# Fitting a minibinder to a Bacteroidota transcriptional regulator

The surface this binder covers is mostly helical, with a hydrophobic middle of leucine, isoleucine and phenylalanine and a rim rich in lysine and arginine. It belongs to a transcriptional regulator from Bacteroidota, possibly just one domain of the protein. Every structure and outcome here is computed by a model, not measured.

Target sequence: MNTSHKPRTMTSTDNHRSCFDWGSNMQVIRKRNGEIAMTKSELVRFFGVTWRKLNYRLQTIMKSSNLHPDERCAGEEPVFINGQLKGYAPLYPLSIIIALSFLLSSTEAYLFRKYISRKLQTEAAIVTPIFLLGNTKN

Starting minibinder, 63 residues: QQSEIEKIVAIIVRALIEAVEKGDVNSKEELQELIEMLSKLPKSVAEDAIELIERALKEISKQ

Predicted complex (target, then binder):
Amino acid sequence: MNTSHKPRTMTSTDNHRSCFDWGSNMQVIRKRNGEIAMTKSELVRFFGVTWRKLNYRLQTIMKSSNLHPDERCAGEEPVFINGQLKGYAPLYPLSIIIALSFLLSSTEAYLFRKYISRKLQTEAAIVTPIFLLGNTKN
Amino acid sequence: QQSEIEKIVAIIVRALIEAVEKGDVNSKEELQELIEMLSKLPKSVAEDAIELIERALKEISKQ
């Protein structure tokens, strides 16, 4: 594991995590090239909901599922104030973010669900064993 | 990949059932939306997940 004190330069975070954001015409975009991992603050902003609503829905998800610890949390991001570590913000993985979108009624949540639908159709066609294994000749 | 879709769907379904039991949401429309989404995938990928959702719709109909 790399140290948490590695200098931050022009590159993104140490873990190179990705997050969802809004682009032109309310299109979902994915920032950076890492695994999806988002904080509650990012999710509040992305889904256009209150902190209280997001926390309540997260609590519902966490209570309703027998999740493996890795499925509950994608890690933590250190929080620094005046150069001092003040705590850690949990990062939430893609599965939790998708579940949240089904428990939220905002326009942003609806648009995100449509984005996920398109991604699933594309990925299912690509990862089907026949298409990935049988159509490629070496 | 089939397993990943089923895991995500199970998380969604359990959370929606819990929310309905609390009186917080009407999950029927969201579950129907999820079925529509999965129906556009090959049956071999989606059929177990769709069955899970249909069982949830039955449970919610009991109120």

At the outset, the binder's helix 1 lies against target I61, L67, A99 and L103, and its helix 2 against F102, R113 and L120. The loop between them reaches target Y56, R57 and T60. Each mutant carries script-chosen swaps in the binder and is compared with the baseline, the best design so far. Swaps are dropped unless they make a new baseline.

## The contact helices and their loops

The first mutant pairs E30D with L41F, and the predicted verdict is strongly detrimental. Binder E30, in helix 2, only grazes target F102, while L41, in the loop after that helix, rests against L120 and Q121. The mutant has no reliable pose, so we cannot tell whether the shorter acid or the bulkier ring is responsible.

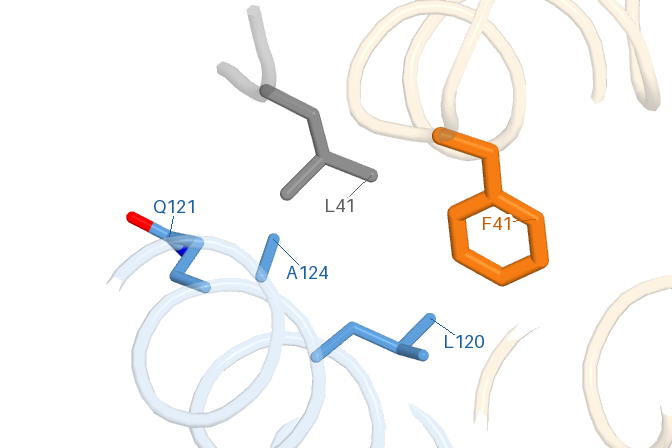
L41F laid onto the earlier pose near target L120, Q121 and A124, with the old side chain gray, the new one orange and target residues blue. Each close-up shows one of several predicted models, with close polar atoms joined by dashes; the text goes by what most predictions agree on, which may be fewer bonds.

With I11F, the modelled interaction suffers badly. Binder I11 sits in helix 1 against target L67, and with phenylalanine there the model finds no convincing placement. Both residues are hydrophobic, so size or shape is the likely problem.

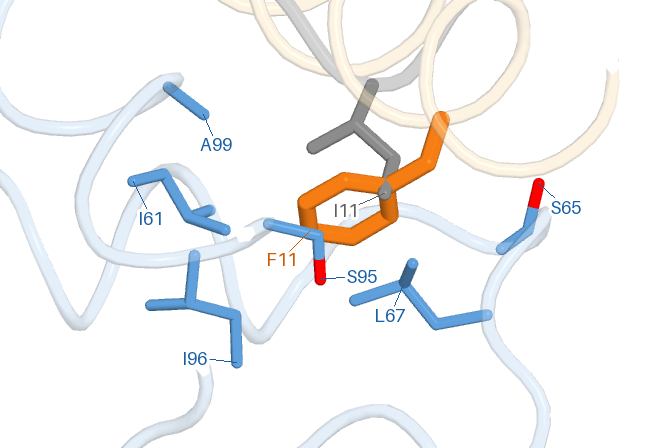
I11F among target I61, L67, S95, I96 and A99.

For A15V with P42K, the model predicts impaired binding. Binder A15, in helix 1, nestles against target I61 and L103 and makes a backbone hydrogen bond to S64. Valine touches I61 and L67 but loses the other two contacts. P42, in the loop after helix 2, brushes target A124, whereas lysine finds no lasting partner. The binder also shifts, pulling its I8 off target S95 and I98.

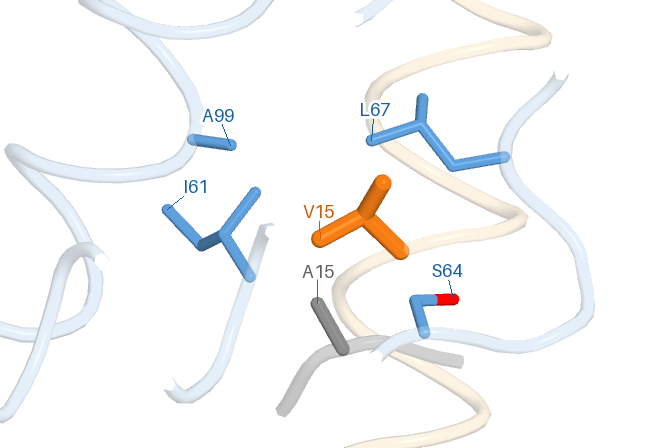
A15V near target I61, S64, L67 and A99, with the old binder laid onto the new pose.

A15V alone also comes out as detrimental in the prediction, so it needs no help from P42K to do harm. Valine keeps target I61 but loses L103 and the S64 hydrogen bond, while binder R14 and E18 give up packing on target S64 and T60. Two extra methyl groups probably stop helix 1 from seating as closely.

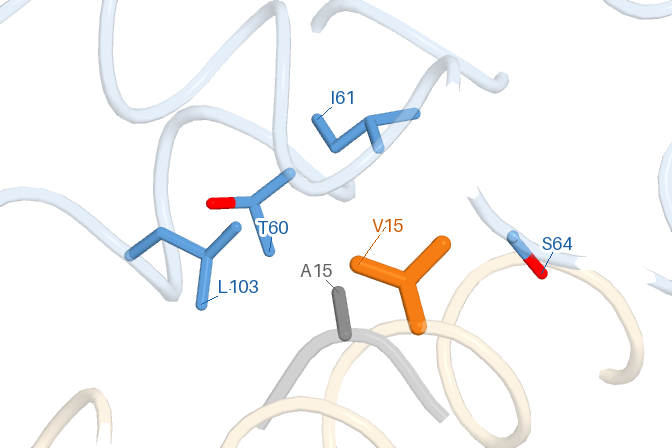
A15V beside target T60, I61, S64 and L103.

Combine I11F with D24E and the predicted interaction suffers severely. Binder D24, in the loop after helix 1, normally hydrogen-bonds to target Y56 and forms a salt bridge with R57. No dependable pose emerges, but I11F does that by itself, so we learn little about the longer acid.

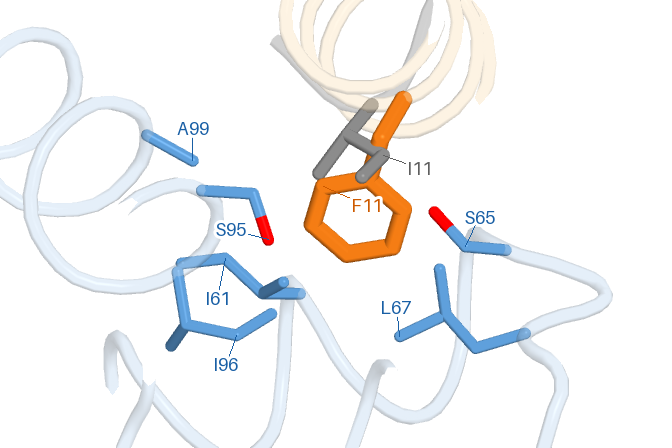
I11F laid onto the earlier pose, near target I61, L67, S95 and A99.

Model output for K22R points to greatly impaired binding. Binder K22, in the same loop, hydrogen-bonds to target T60, which arginine hardly reaches. Packing is lost farther away too, between binder A15, E33 and M37 and target L103, R113 and L120 respectively. The local change does not readily explain such widespread losses.

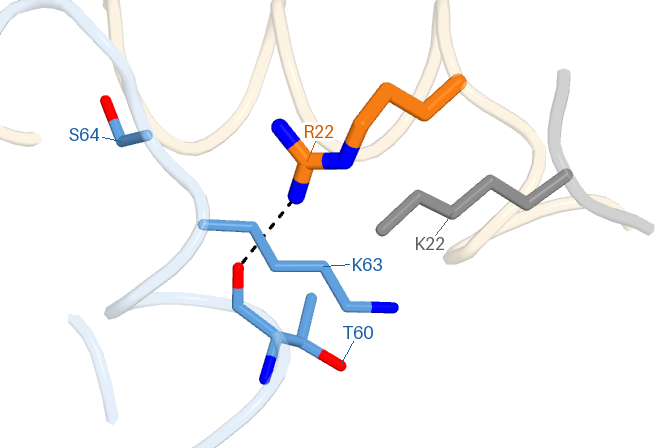
K22R near target T60, K63 and S64, with the old binder laid onto the new pose.

## Around target F102 and R57

E30R with I60A earns a beneficial verdict from the model. Where binder E30 only skimmed target F102, arginine hydrogen-bonds to the backbone of F102 and L104 and lies along R113, despite their like charges. Its long side chain ends in hydrogen-bond donors well suited to backbone carbonyls. Binder position 60, in helix 3, has no lasting target contact before or after. The new bonds are a plausible source of the gain, though neither swap is tested alone. Both enter the baseline.

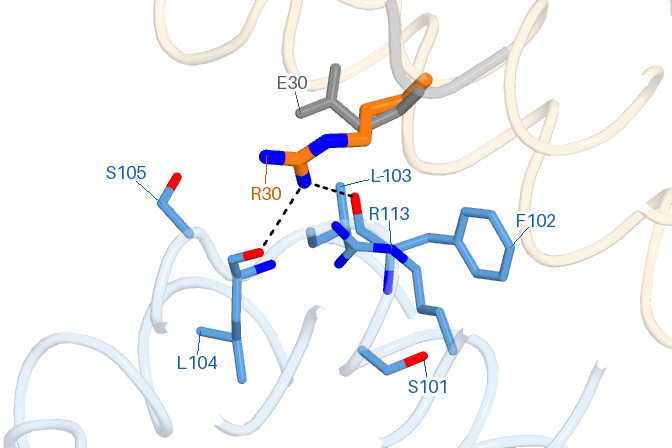
E30R beside target F102, L103, L104 and R113.

With V25L and L34F, the computed interaction suffers heavily. Binder V25, in the loop before helix 2, lightly touches target R57 and L103, and leucine holds neither. Position 34, in helix 2, meets target F102 with either side chain. Meanwhile binder R30 loses its bond to the F102 backbone, and D24 its bond to Y56. Added bulk may disturb this corner, but the blame cannot be divided.

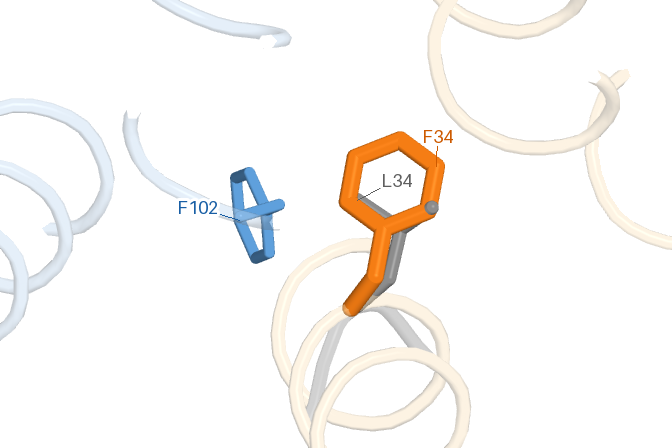
L34F against target F102.

For A19T, the model predicts improved binding. Binder A19, in the loop just after helix 1, grazes target R57 and L103, and threonine adds a light touch on T60. Nearby, binder D24 trades its Y56 hydrogen bond for a salt bridge with target K53. A small polar side chain may settle the loop against this basic rim, although its own contacts are too faint to explain much. A19T joins the baseline.

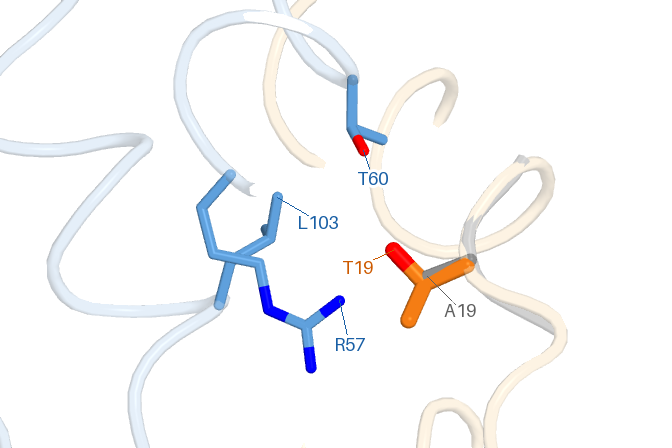
A19T near target R57, T60 and L103.

Tried on this baseline, A15V is predicted to be strongly detrimental. Valine retains both target I61 and L103 this time, but the pose moves and binder D24 loses target K53. The backbone hydrogen bond to S64 disappears, as in every mutant with valine here, which suggests that this close approach needs a very small side chain.

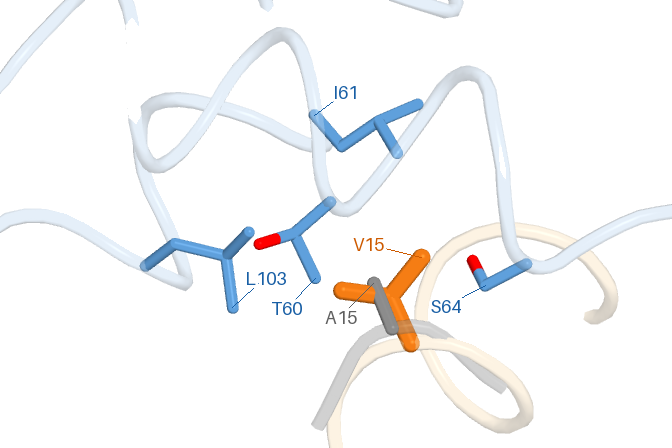
A15V among target T60, I61, S64 and L103.

D24E leaves the modelled interaction essentially unaffected. Aspartate in this binder loop bridges to both target K53 and R57, while glutamate keeps only R57. A negative charge near R57 may be enough, but the longer side chain offers no advantage, and D24 stays.

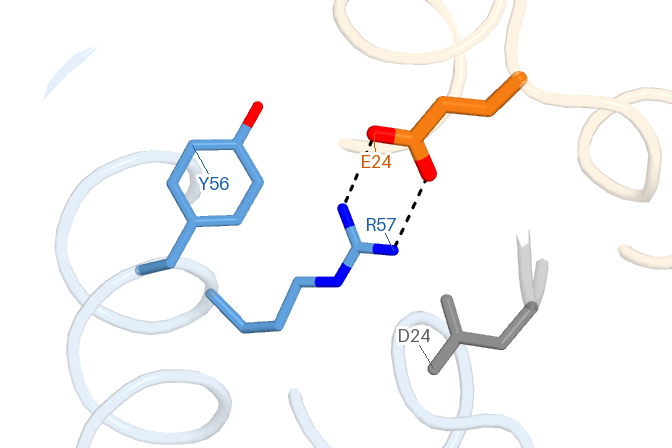
D24E near target Y56 and R57, with the old binder laid onto the new pose.

## Helix 1 and the loop that follows

Model output for I11F plus D24E on the current baseline indicates much weaker binding. Now there is a pose to inspect: F11 reaches beyond target L67 to I61, S95, I96 and A99, while E24 contacts Y56 and R57. However, binder A15 loses its S64 bond and L41 leaves target Q121. Since D24E alone is neutral, the ring is the likely cause, perhaps by wedging the helix out of place.

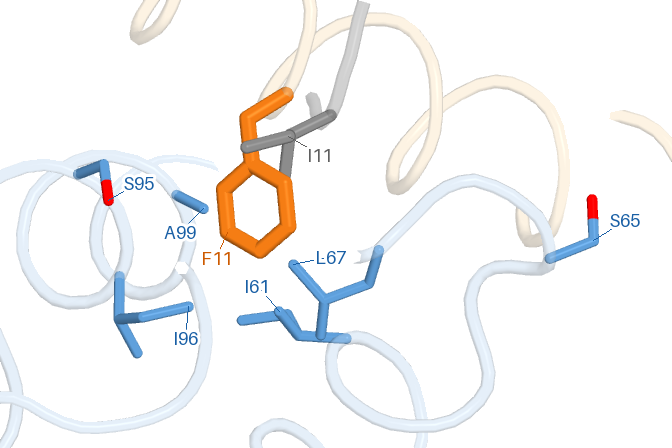
I11F surrounded by target I61, L67, S95, I96 and A99.

On this baseline, the predicted verdict for K22R is inconsequential, and lysine stays. Neither side chain makes a persistent target contact from this loop position. The earlier penalty arose when K22 was bonded to target T60, so the cost of the swap seems to depend on how the loop sits.

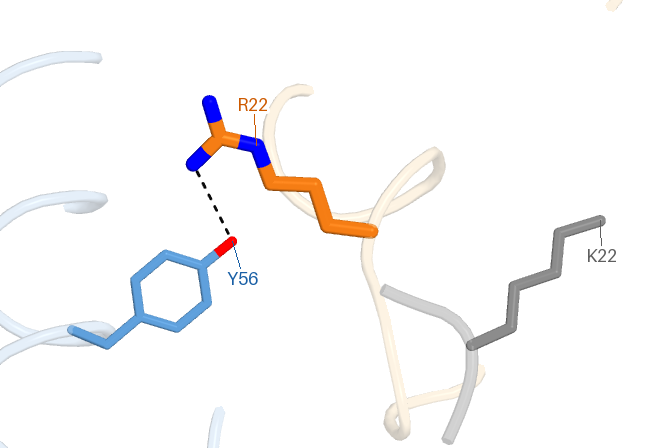
K22R with target Y56, the old binder laid onto the new pose.

When I11F comes with I12V, the predicted interaction suffers sharply. F11 again spreads over the patch around target L67. Next door in helix 1, valine keeps the isoleucine's contacts with target A99 and F102 and adds I98. Yet binder A15 loses both I61 and the S64 bond, and R14 moves from target S64 to N66. Trimming the neighbor apparently does not make room for the ring.

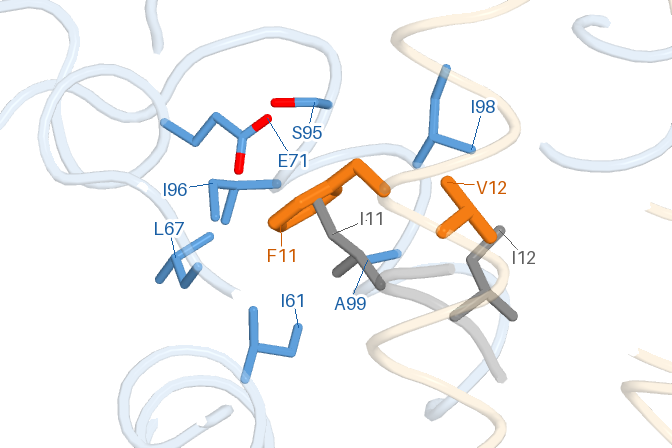
I11F and I12V near target I61, L67, I98 and A99.

## Both helices across the hydrophobic middle

For R30W, the model forecasts severely impaired binding. Tryptophan in helix 2 lies against target R57 and the stretch from F102 to S105, but gives up arginine's backbone hydrogen bonds and its contact with R113. Binder D24 also loses target K53. Broad aromatic packing looks like a poor substitute for well-placed hydrogen bonds here.

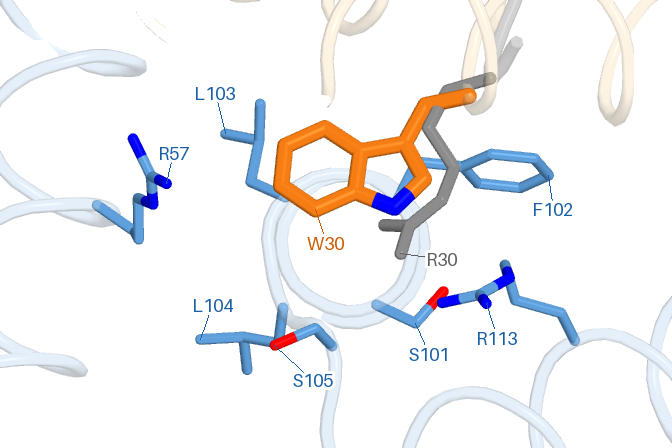
R30W beside target R57, F102, L104, S105 and R113.

S3E with I11F draws a strongly detrimental prediction. Binder position 3, early in helix 1, stays clear of the target as either residue. F11 covers its previous patch plus target S65, while binder I8 loses I98 and L41 loses Q121. Every mutant with this ring fares far worse in the model, however much surface it touches.

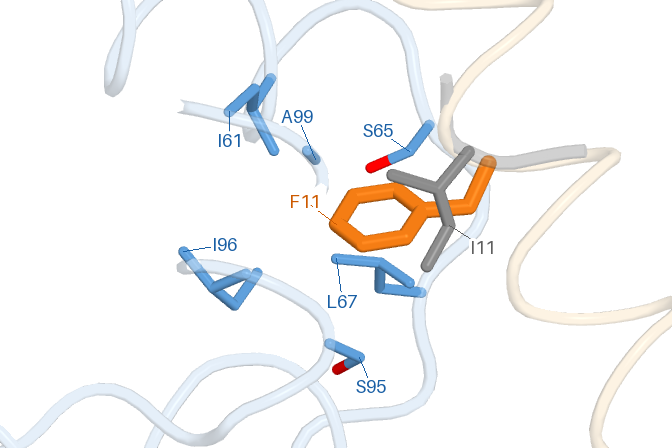
I11F among target I61, S65, L67, S95, I96 and A99.

With M37L, the computed interaction suffers. Binder M37 stretches from helix 2 across target F102, R113, S117 and L120. Leucine keeps only the last two, and binder L41 slips off Q121. Methionine's long, flexible chain probably spans this site in a way that a shorter, branched one cannot.

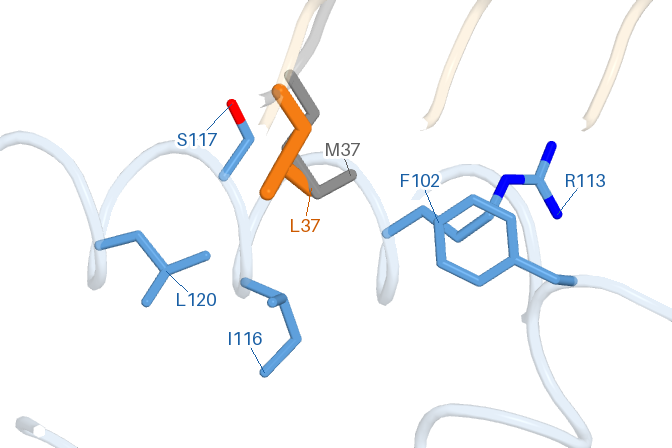
M37L near target F102, R113, S117 and L120.

## The interface as a whole

The best design carries A19T, E30R and I60A. It is predicted to bind far better than the starting design, and the model is confident in its interface.

Final sequence: QQSEIEKIVAIIVRALIETVEKGDVNSKERLQELIEMLSKLPKSVAEDAIELIERALKEASKQ

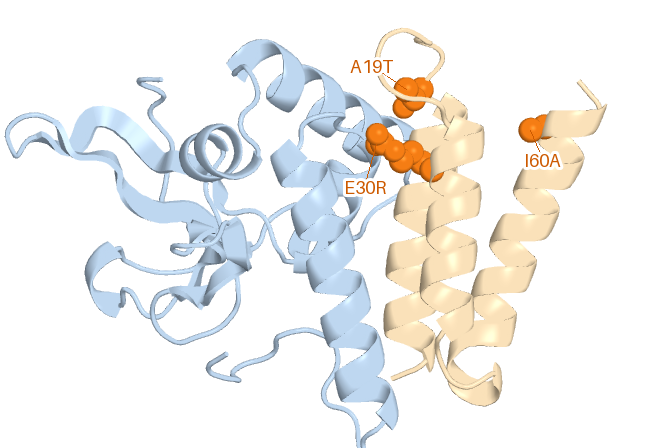
The final complex, with the target pale blue, the binder pale orange and side chains that differ from the start as orange spheres.

Along the binder's helix 1, the predictions favor aliphatic side chains of modest size: I8 against target S95, I98 and F131, I11 against L67, I12 against A99 and F102, and L16 against L103. Position 15 does best as alanine, small enough to preserve the backbone bond to target S64.

In helix 2, they favor arginine at 30 to hydrogen-bond with the backbone of target F102 and L104, and flexible methionine at 37. Binder L34 and L41 complete the packing on target F102, L120 and Q121, though neither is tested alone.

At the basic rim, they favor threonine at binder position 19 and an acid at 24 facing target R57, with aspartate also reaching K53. Binder E18, E21 and E33 add modelled salt bridges to target K63, R57, and the R113 and K114 pair, respectively.

The swaps to avoid, by these predictions, are phenylalanine at 11, valine at 15, tryptophan at 30 and leucine at 37, while arginine at 22 is neutral at best. On this surface, the model favors a close fit with intact backbone hydrogen bonds over larger side chains that touch more of the target.